# Fitting a minibinder to an Actinomyces ATP-binding cassette protein

The starting design is a 69-residue minibinder that sets its first helix and a neighbouring sheet against an ATP-binding cassette domain-containing protein from Actinomyces.

Target sequence: MSSQLRQEPVLRLEEVSRRYGRAQALAPLSLELRAGEVLGLVGPNGAGKSTLMDIMGCTAPPSAGTVTVEGHRVTDLRSARQARRGIGYLPQHSALLTRFTARETLEYAAWLGEVPRDQRRSRAQACLETVSLADRADTPVRKLSGGMAQRLSLATALVRRPRLLLLDEPTVGLDPVERDRFRKLLRSSAQMAVVISSHLIEDIAAVATRLLLLDQGRVRLEAETAALVRSPSTASADLEAAYLEVMGS

Starting binder: MKPEHYVPKSDSDEMIDFLQRKSPDKDKRPLPLPSDTPVEIRQDDNTVVVFSPDPDDPDYYVVQIVPLN

In silico complex, binder last:
């Protein structure tokens, strides 16, 4: 029989929803992500993107439904803690400690990520190289440019070698050259599932393999980006057109 | 809200010492760790690192990075 072993999802959500009192922040949704996929999460402010990201990151429980990370159901604080060891989360407003150097920042992040003590320095160095900050390893965060600080923030999420990487509006405030450099870092991993939220369709067009459009806590569109794009040169325009068609209905 | 981190107490001494040395309050000694009460180590004008006992596992700290407004 052609029953194939399937690559197990890094993340599975089954009928996940979220309420705050009587307000439904997220209607029930189901989703699977596998290594090598990059999910572009788009929608207006208040659409439920951050709520969904918190659930995916196991930093907030759903009100109902099931979250499974690397094949393990997340049912309580202990299982959520275990799942987070494999999750890198770059929130929209990350707070780097300005008195730390870039190297110190990554060693600290490695410690918080439970990287074994004897591996922290080498992991920090490897991540500095990955984000092109090795020549700034001993530079204080306060002296980094905004683009360098953002790449350092990405490195703090990478240092634990996550299987799931969640990026909340990671290119906000970057100029076009810095955005392009940041996007190229995201294309380099076939071993992670990545979620990137952005209100800039150009970011999504450049890196996403799948698109999820949220509005008012509801999924309005879910598709592989290849199904929406006519050619690589028109990708941003094609995705914007799809967005406008769905949101204009 | 912000993610909590859980670190083994037995693997924290070097990083706690580092945080104390970086603190603007480096001339004041923070409360000794391990501790049964939360310990705050200020890192700059806007940020405190808070170590708390983990109520579910006595061998761990819960670590939070907290803005000072």
């Amino acid at each position: 029989m052609s029953s194939q072993l399937r690559q197990e999802p890094v993340l599975r959500l089954e009928e996940v929803s979220r309420r705050y009192g009587r307000a439904q922040a997220l209607a029930p949704l189901s989703l699977e992500l596998r290594a090598g996929e990059v999910l572009g999460l788009v929608g207006p402010n208040g659409a439920g993107k951050s709520t969904l990201m918190d659930i995916m990151g196991c930093t907030a429980p759903p009100s109902a439904g099931t979250v499974t990370v690397e094949g393990h159901r997340v049912t309580d604080l202990r299982s959520a803690r275990q799942a987070r060891r494999g999750i890198g989360y770059l929130p929209q407003h990350s707070a780097l400690l300005t008195r730390f150097t870039a190297r110190e920042t990554l060693e600290y992040a490695a410690w918080l990520g439970e990287v074994p003590r004897d591996q922290r320095r080498s992991r920090a160095q490897a991540c500095l190289e990955t984000v092109s900050l090795a020549d700034r390893a001993d530079t204080p965060v306060r002296k980094l440019s905004g683009g360098m600080a953002q790449r350092l923030s990405l490195a703090t999420a990478l240092v634990r070698r996550p299987r799931l990487l969640l990026l909340d509006e990671p290119t906000v405030g970057l100029d076009p050259v810095e955005r392009d450099r940041f996007r190229k870092l995201l294309r380099s991993s076939a071993q992670m599932a990545v979620v990137i939220s952005s209100h800039l369709i150009e970011d999504i067009a450049a890196v996403a393999t799948r698109l999820l459009l949220l509005d008012q806590g509801r999924v309005r569109l879910e598709a592989e980006t290849a199904a929406l794009v006519r050619s690589p040169s028109t990708a941003s325009a094609d995705l914007e057109a799809a967005y406008l068609e769905v949101m204009g209905s | 809200m912000k993610p909590e981190h859980y670190v083994p107490k037995s693997d924290s001494d070097e990083m706690i010492d580092f945080l104390q040395r970086k603190s603007p309050d480096k001339d004041k000694r923070p409360l000794p760790l391990p501790s049964d009460t939360p310990v705050e180590i200020r890192q700059d004008d806007n940020t405190v690192v808070v170590f708390s006992p983990d109520p579910d596992d006595p061998d761990y700290y819960v670590v939070q990075i907290v803005p000072l407004n």

Binder helix 1 lies along target F100, Y108 and W111, while the strands cover target L97, W111 and L112. Around this nonpolar centre, binder D11, E14, K22 and D54 form salt bridges with target R120, R117, E104 and R81, respectively.

Every structure and effect on binding here is a computed estimate, not a measurement. Each trial makes replacements in the baseline, the best binder so far, and is compared with it.

## The rim of the interface

Q: Suppose Y60->K were introduced into the binder. What would happen to its binding?

A: Probably little change at all. The tyrosine only grazes target R81, R85 and E114. Lysine forms a salt bridge with E114 but brings positive charge near both arginines, and these effects may cancel. The baseline stays.

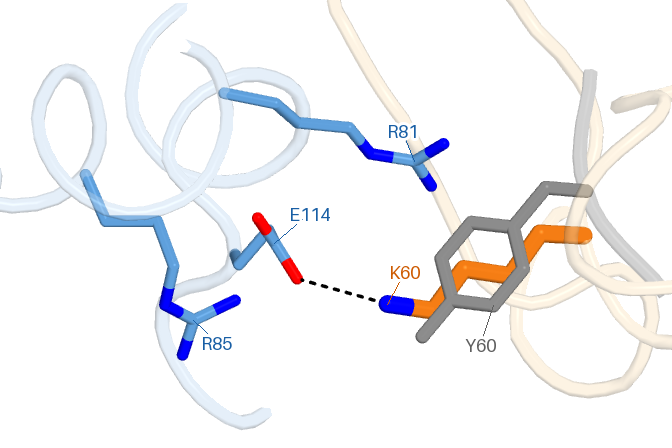
Y60->K beside target R81, R85 and E114, with the old side chain gray, the new one orange and target residues blue. Dashes in these pictures mark polar contacts in a single prediction; only those that persist from model to model count as bonds in the text.

Q: What is your verdict on P3->Y: a help, a hindrance, or neither for binding?

A: Neither, by prediction. Proline rests against target T59, and tyrosine also reaches R84, but the extra contact brings no evident benefit. Proline stays.

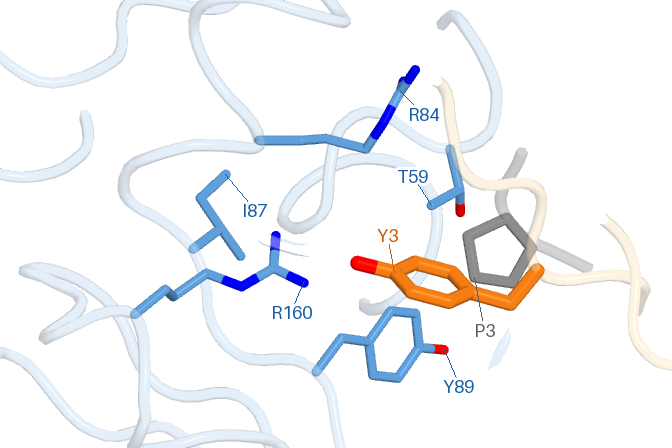
P3->Y with target T59, R84 and Y89.

Q: Does P24->W improve binding, or is it a liability?

A: It's a predicted liability, and is dropped. Both residues merely brush target R99, so contacts don't explain the result. Proline's rigidity may help shape this loop.

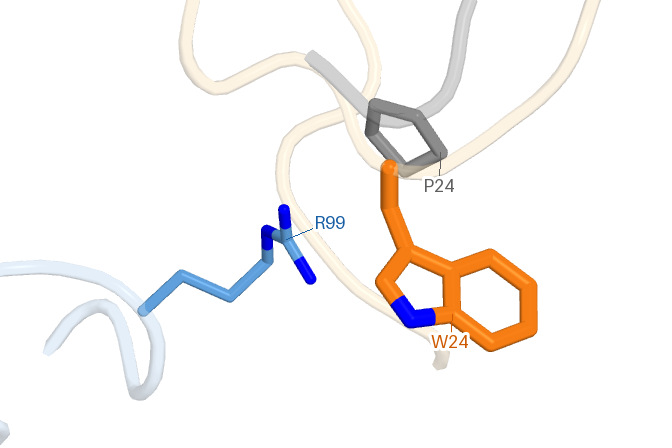
P24->W beside target R99.

## Helix 1 and the adjoining sheet

Q: Can you tell me whether binding gets worse or better with L19->F + D44->N?

A: Most likely neither. Phenylalanine keeps leucine's contacts with target F100 and Y108 and adds L97 and W111, while asparagine loses aspartate's hydrogen bond to target T98. A gain may offset a loss. Neither replacement is kept.

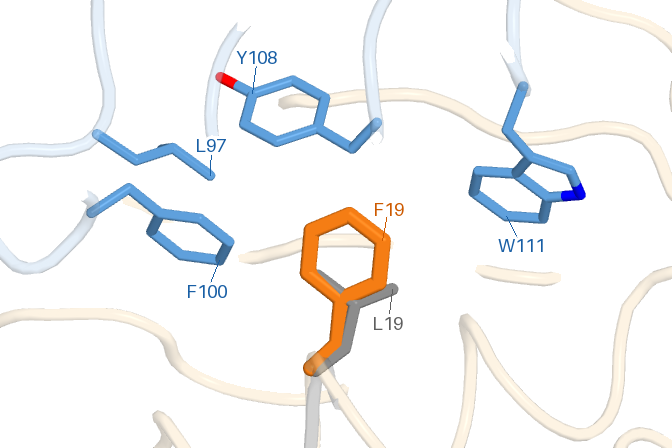
L19->F among target L97, F100, Y108 and W111.

Q: How would binding shift if the binder took on V49->Y?

A: It would likely weaken, so valine stays. Valine scarcely reaches target Y108, whereas tyrosine presses against both L97 and Y108. However, binder D44 loses its bond to T98 and binder I65 leaves Y108, suggesting that the ring displaces its neighbours.

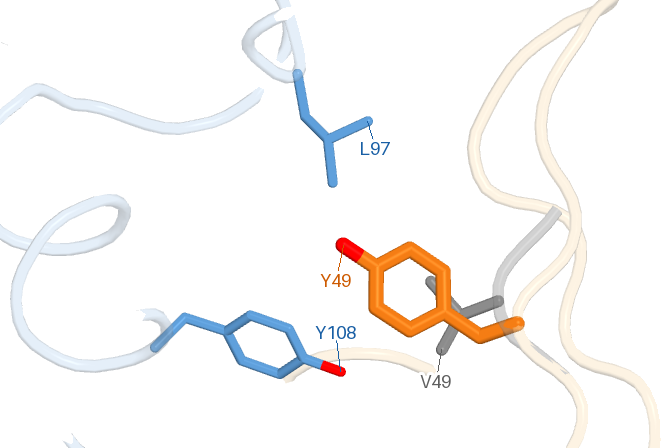
V49->Y with target L97 and Y108.

Q: Suppose D11->S + M15->V were introduced. What would happen to binding?

A: It would probably weaken. Serine keeps the backbone hydrogen bond to target W111 but loses the salt bridge to R120. Valine, shorter and less suited to helices than methionine, still meets target Y108 and W111, but binder S12 and I65 lose their contacts there. Either replacement could be responsible, and both are dropped.

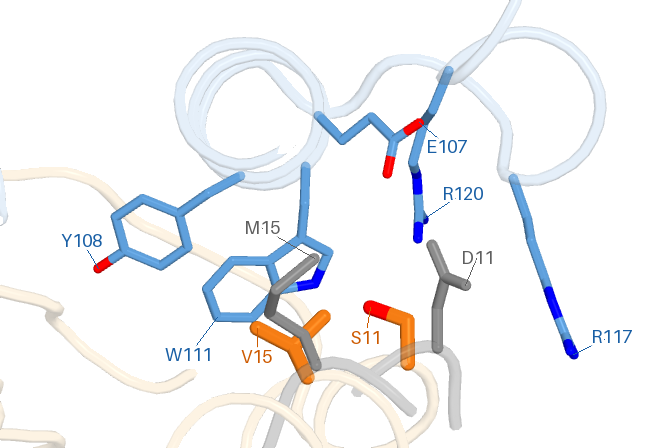
D11->S + M15->V with target Y108, W111, R117 and R120.

Q: Your verdict on P8->E + I65->V: a help, a hindrance, or neither?

A: Neither, in the model. Position 8 loses a faint touch on target E114, and the shorter valine only skims target L97 and Y108, where isoleucine sat against Y108. These contacts seem dispensable. The baseline stands.

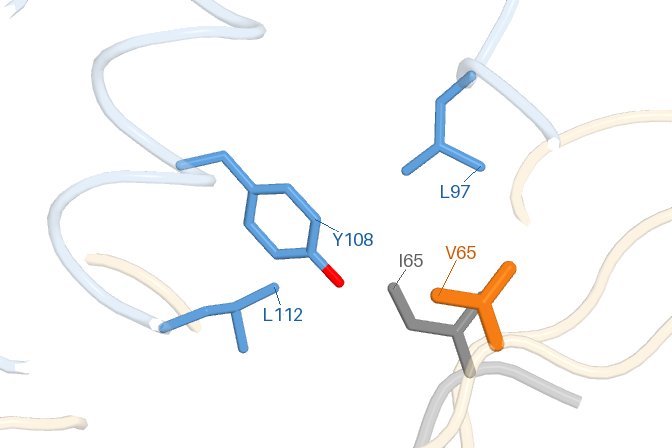
I65->V near target L97, Y108 and L112.

Q: Does E14->W + M15->R + F18->Y improve binding, or is it a liability?

A: It's predicted to be a severe liability, and is discarded. The variant cannot be placed reliably on the target. In the baseline, E14 pairs with target R117, M15 lies against Y108 and W111, and F18 meets F100 and E104. Removing a salt bridge while pushing charge into an aromatic patch is plausibly costly, though no replacement is isolated.

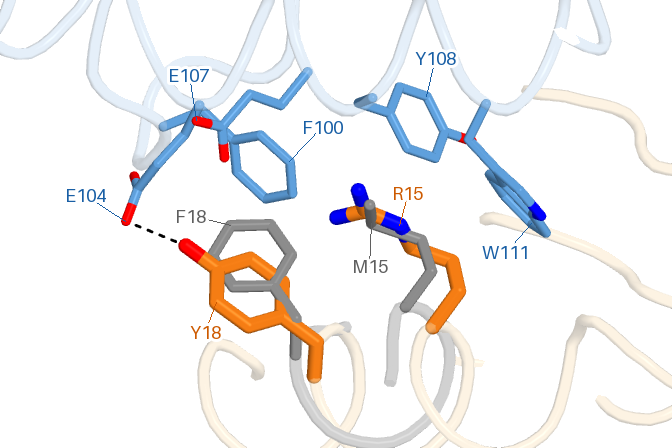
M15->R + F18->Y with target F100, E104, Y108 and W111.

Q: Does binding get worse or better with D44->E + Y60->D + V63->T?

A: Far worse, most likely, and no dependable binding arrangement emerges. Baseline D44 bonds to target T98, Y60 lies near target E114, and V63 rests on target L112. A longer acid, charge repulsion or a hydroxyl against leucine could each contribute. None is kept.

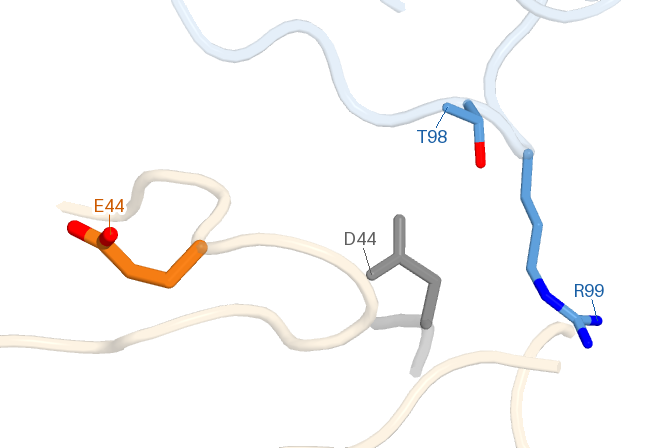
D44->E, laid onto the baseline's pose, with target T98 and R99.

## The N-terminal segment and the start of helix 1

Q: How would binding shift if the binder took on E4->M?

A: It would probably not shift. Either side chain makes only glancing contact with target R84, so its chemistry seems to matter little. Glutamate stays.

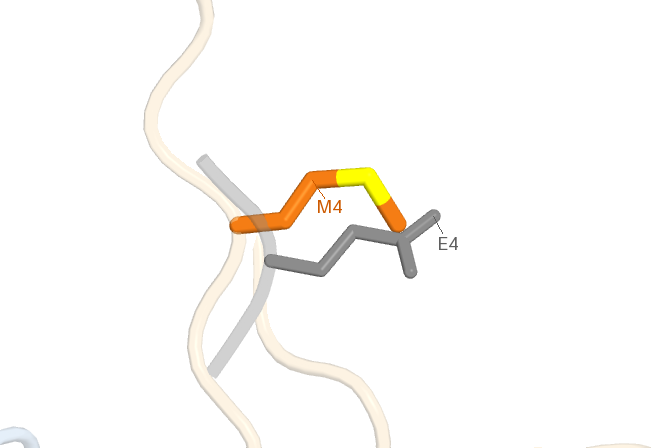
E4->M, with no target residue close enough to draw.

Q: Suppose V7->M + E14->M were introduced. What would happen to binding?

A: It would probably weaken, so both are dropped. M7 keeps valine's contacts with target W111 and L112 and adds E114, but M14 can only lean on target R117, without a salt bridge. Binder V63 gains contact with W111 as S12 loses it, and binder K22 loses its hydrogen bond to the target R99 backbone. The lost polar interactions may outweigh the added packing.

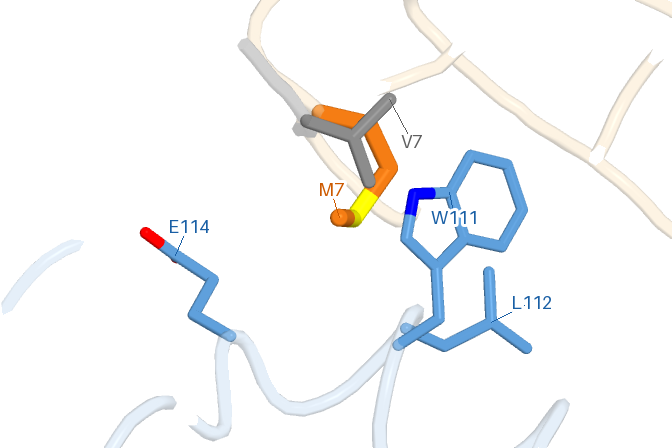
V7->M with target W111, L112 and E114.

Q: What is your verdict on S12->M: a help, a hindrance, or neither?

A: A major hindrance, by prediction, leaving the binder's placement uncertain. The small serine sits directly against target W111, and there is probably no room for methionine. Serine stays.

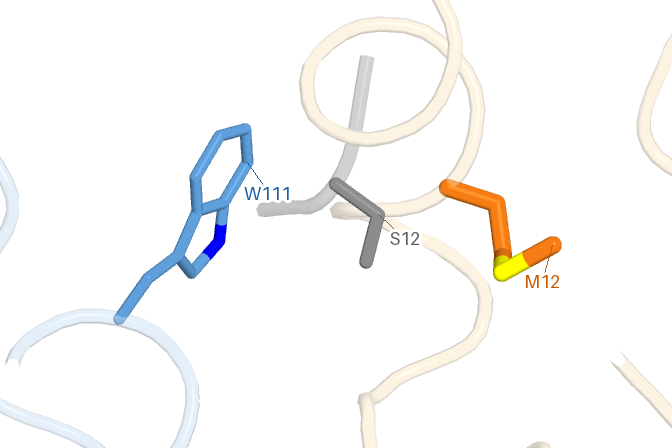
S12->M beside target W111.

## The loops and the L97 side of the interface

Q: Does D25->E improve binding, or is it a liability?

A: It improves predicted binding, and E25 enters the baseline. Neither acid makes lasting contact with the target, so contacts offer no explanation.

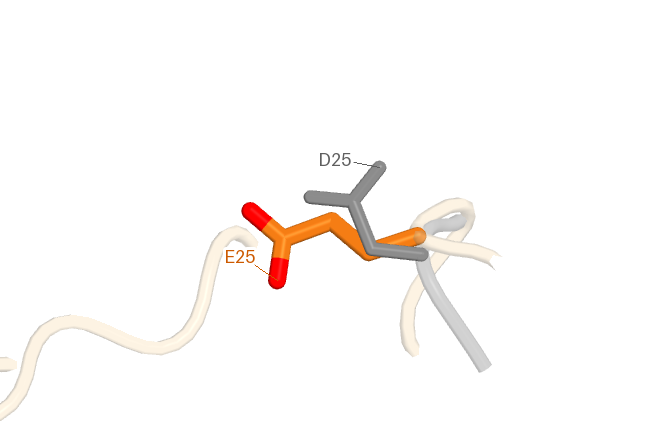
D25->E, with no target residue close enough to draw.

Q: Can you tell me whether binding gets worse or better with P3->I + T47->V?

A: Better, most likely, and both join the baseline. P3 has no stable contact by this point, whereas isoleucine settles against target Y89, and binder M1 gains target M53 and Y89. Valine swaps threonine's hydroxyl for a methyl, keeping target L97 and adding A95. Nonpolar side chains plausibly suit both spots, but the credit cannot be divided.

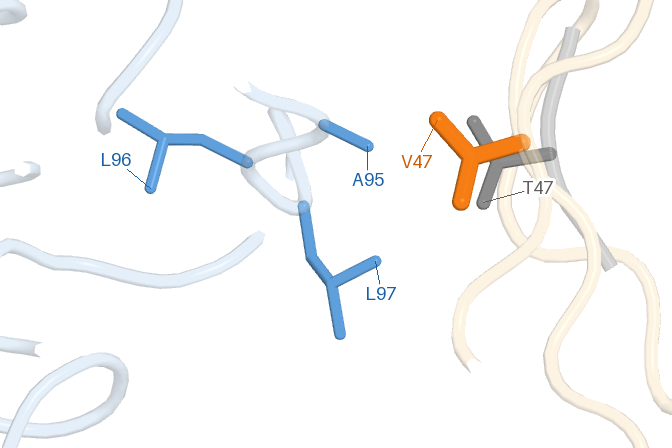
T47->V with target A95, L96 and L97.

Q: How would binding shift if the binder took on P34->G?

A: It would likely weaken, so proline stays. Neither residue holds a target contact, though binder M1 loses target M53. Glycine may loosen a loop that proline stiffens.

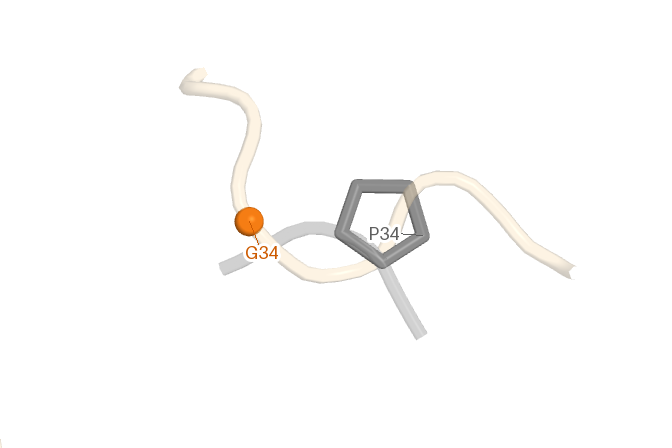
P34->G, with no target residue close enough to draw.

Q: Suppose V7->F + M15->Y were introduced. What would happen to binding?

A: It would probably weaken sharply, and no trustworthy complex is obtained. Baseline V7 contacts target W111 and L112, and M15 contacts Y108 and W111. Larger, rigid rings may crowd the tryptophan, though either could be responsible. Both are dropped.

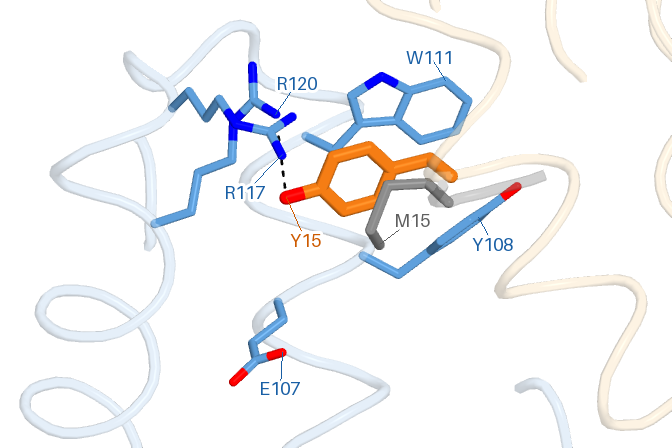
M15->Y with target Y108, W111 and their neighbours.

Q: Your verdict on K2->S + K26->A + I65->T: a help, a hindrance, or neither?

A: A predicted help, and all three enter the baseline. Position 2 loses a light touch on target T59, position 26 stays clear, and position 65 remains loosely near target A95 and L97. Binder H5 gains a hydrogen bond to target R160, while binder M1 loses its contacts. Shedding lysines may suit this arginine-rich surface, but the cause is unresolved.

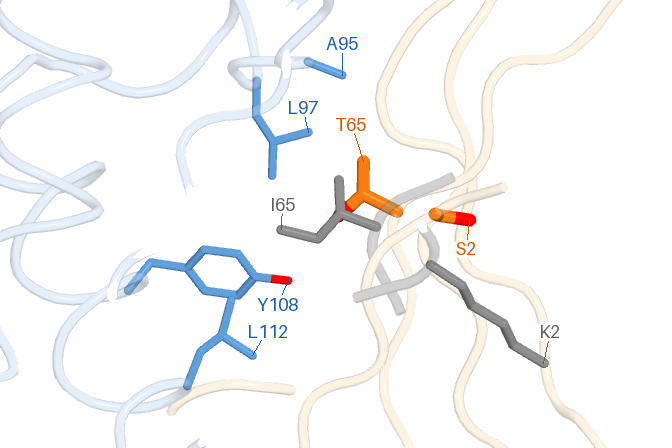
K2->S + I65->T with target A95, L97, Y108 and L112.

Q: Does K22->E + D44->Q improve binding, or is it a liability?

A: It's a predicted liability, and is dropped. Glutamate keeps contact with target F100 and pairs with R99, but gives up lysine's salt bridge to E104 and hydrogen bond to the R99 backbone. Glutamine rests on R99 and loses the T98 bond. That bond also vanishes in the neutral trial with D44->N, which tentatively points to the lost lysine.

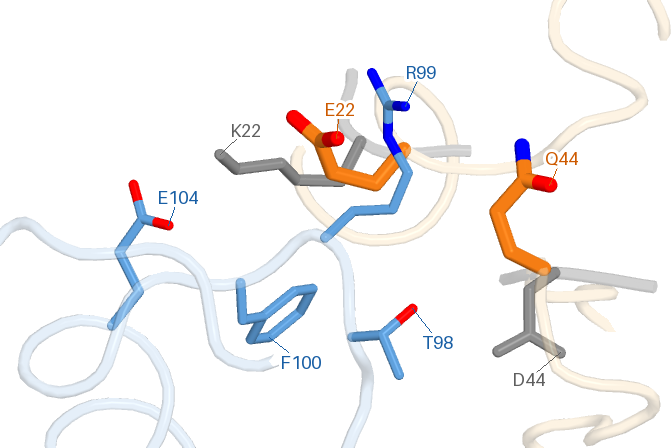
K22->E + D44->Q with target T98, R99, F100 and E104.

## What this target wants from a binder

The best design carries K2->S + P3->I + D25->E + K26->A + T47->V + I65->T. It has a confidently modelled interface and is predicted to bind far better than the start.

Final binder: MSIEHYVPKSDSDEMIDFLQRKSPEADKRPLPLPSDTPVEIRQDDNVVVVFSPDPDDPDYYVVQTVPLN

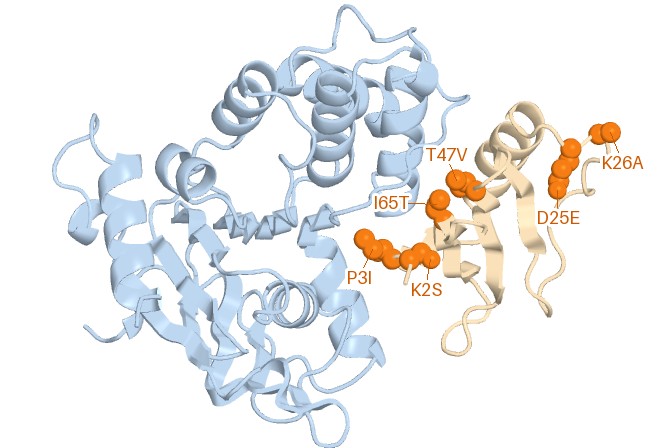
The final complex, with the target pale blue, the binder pale orange and side chains that differ from the start as orange spheres.

The predictions favor a close nonpolar fit over target L97, F100, Y108, W111 and L112, supplied by binder V7, M15, F18, L19, V49, F51 and V63, with a small side chain at position 12. At the edge, binder I3 rests on target Y89 and P91, and binder H5 bonds to target R160.

They also favor keeping complementary polar partners around that centre: acids at binder positions 11 and 14 for target R117 and R120, and lysine at 22 for target E104 and the R99 backbone. Binder D54 pairs with target R81 throughout the start and final models, and binder D44 bonds to target T98, though that bond may be negotiable.

The changes to avoid, by prediction, are added bulk at binder positions 12 and 49 and loss of the loop prolines P24 and P34. Replacing V7, E14 or M15 also looks risky, although those were only tested in combinations.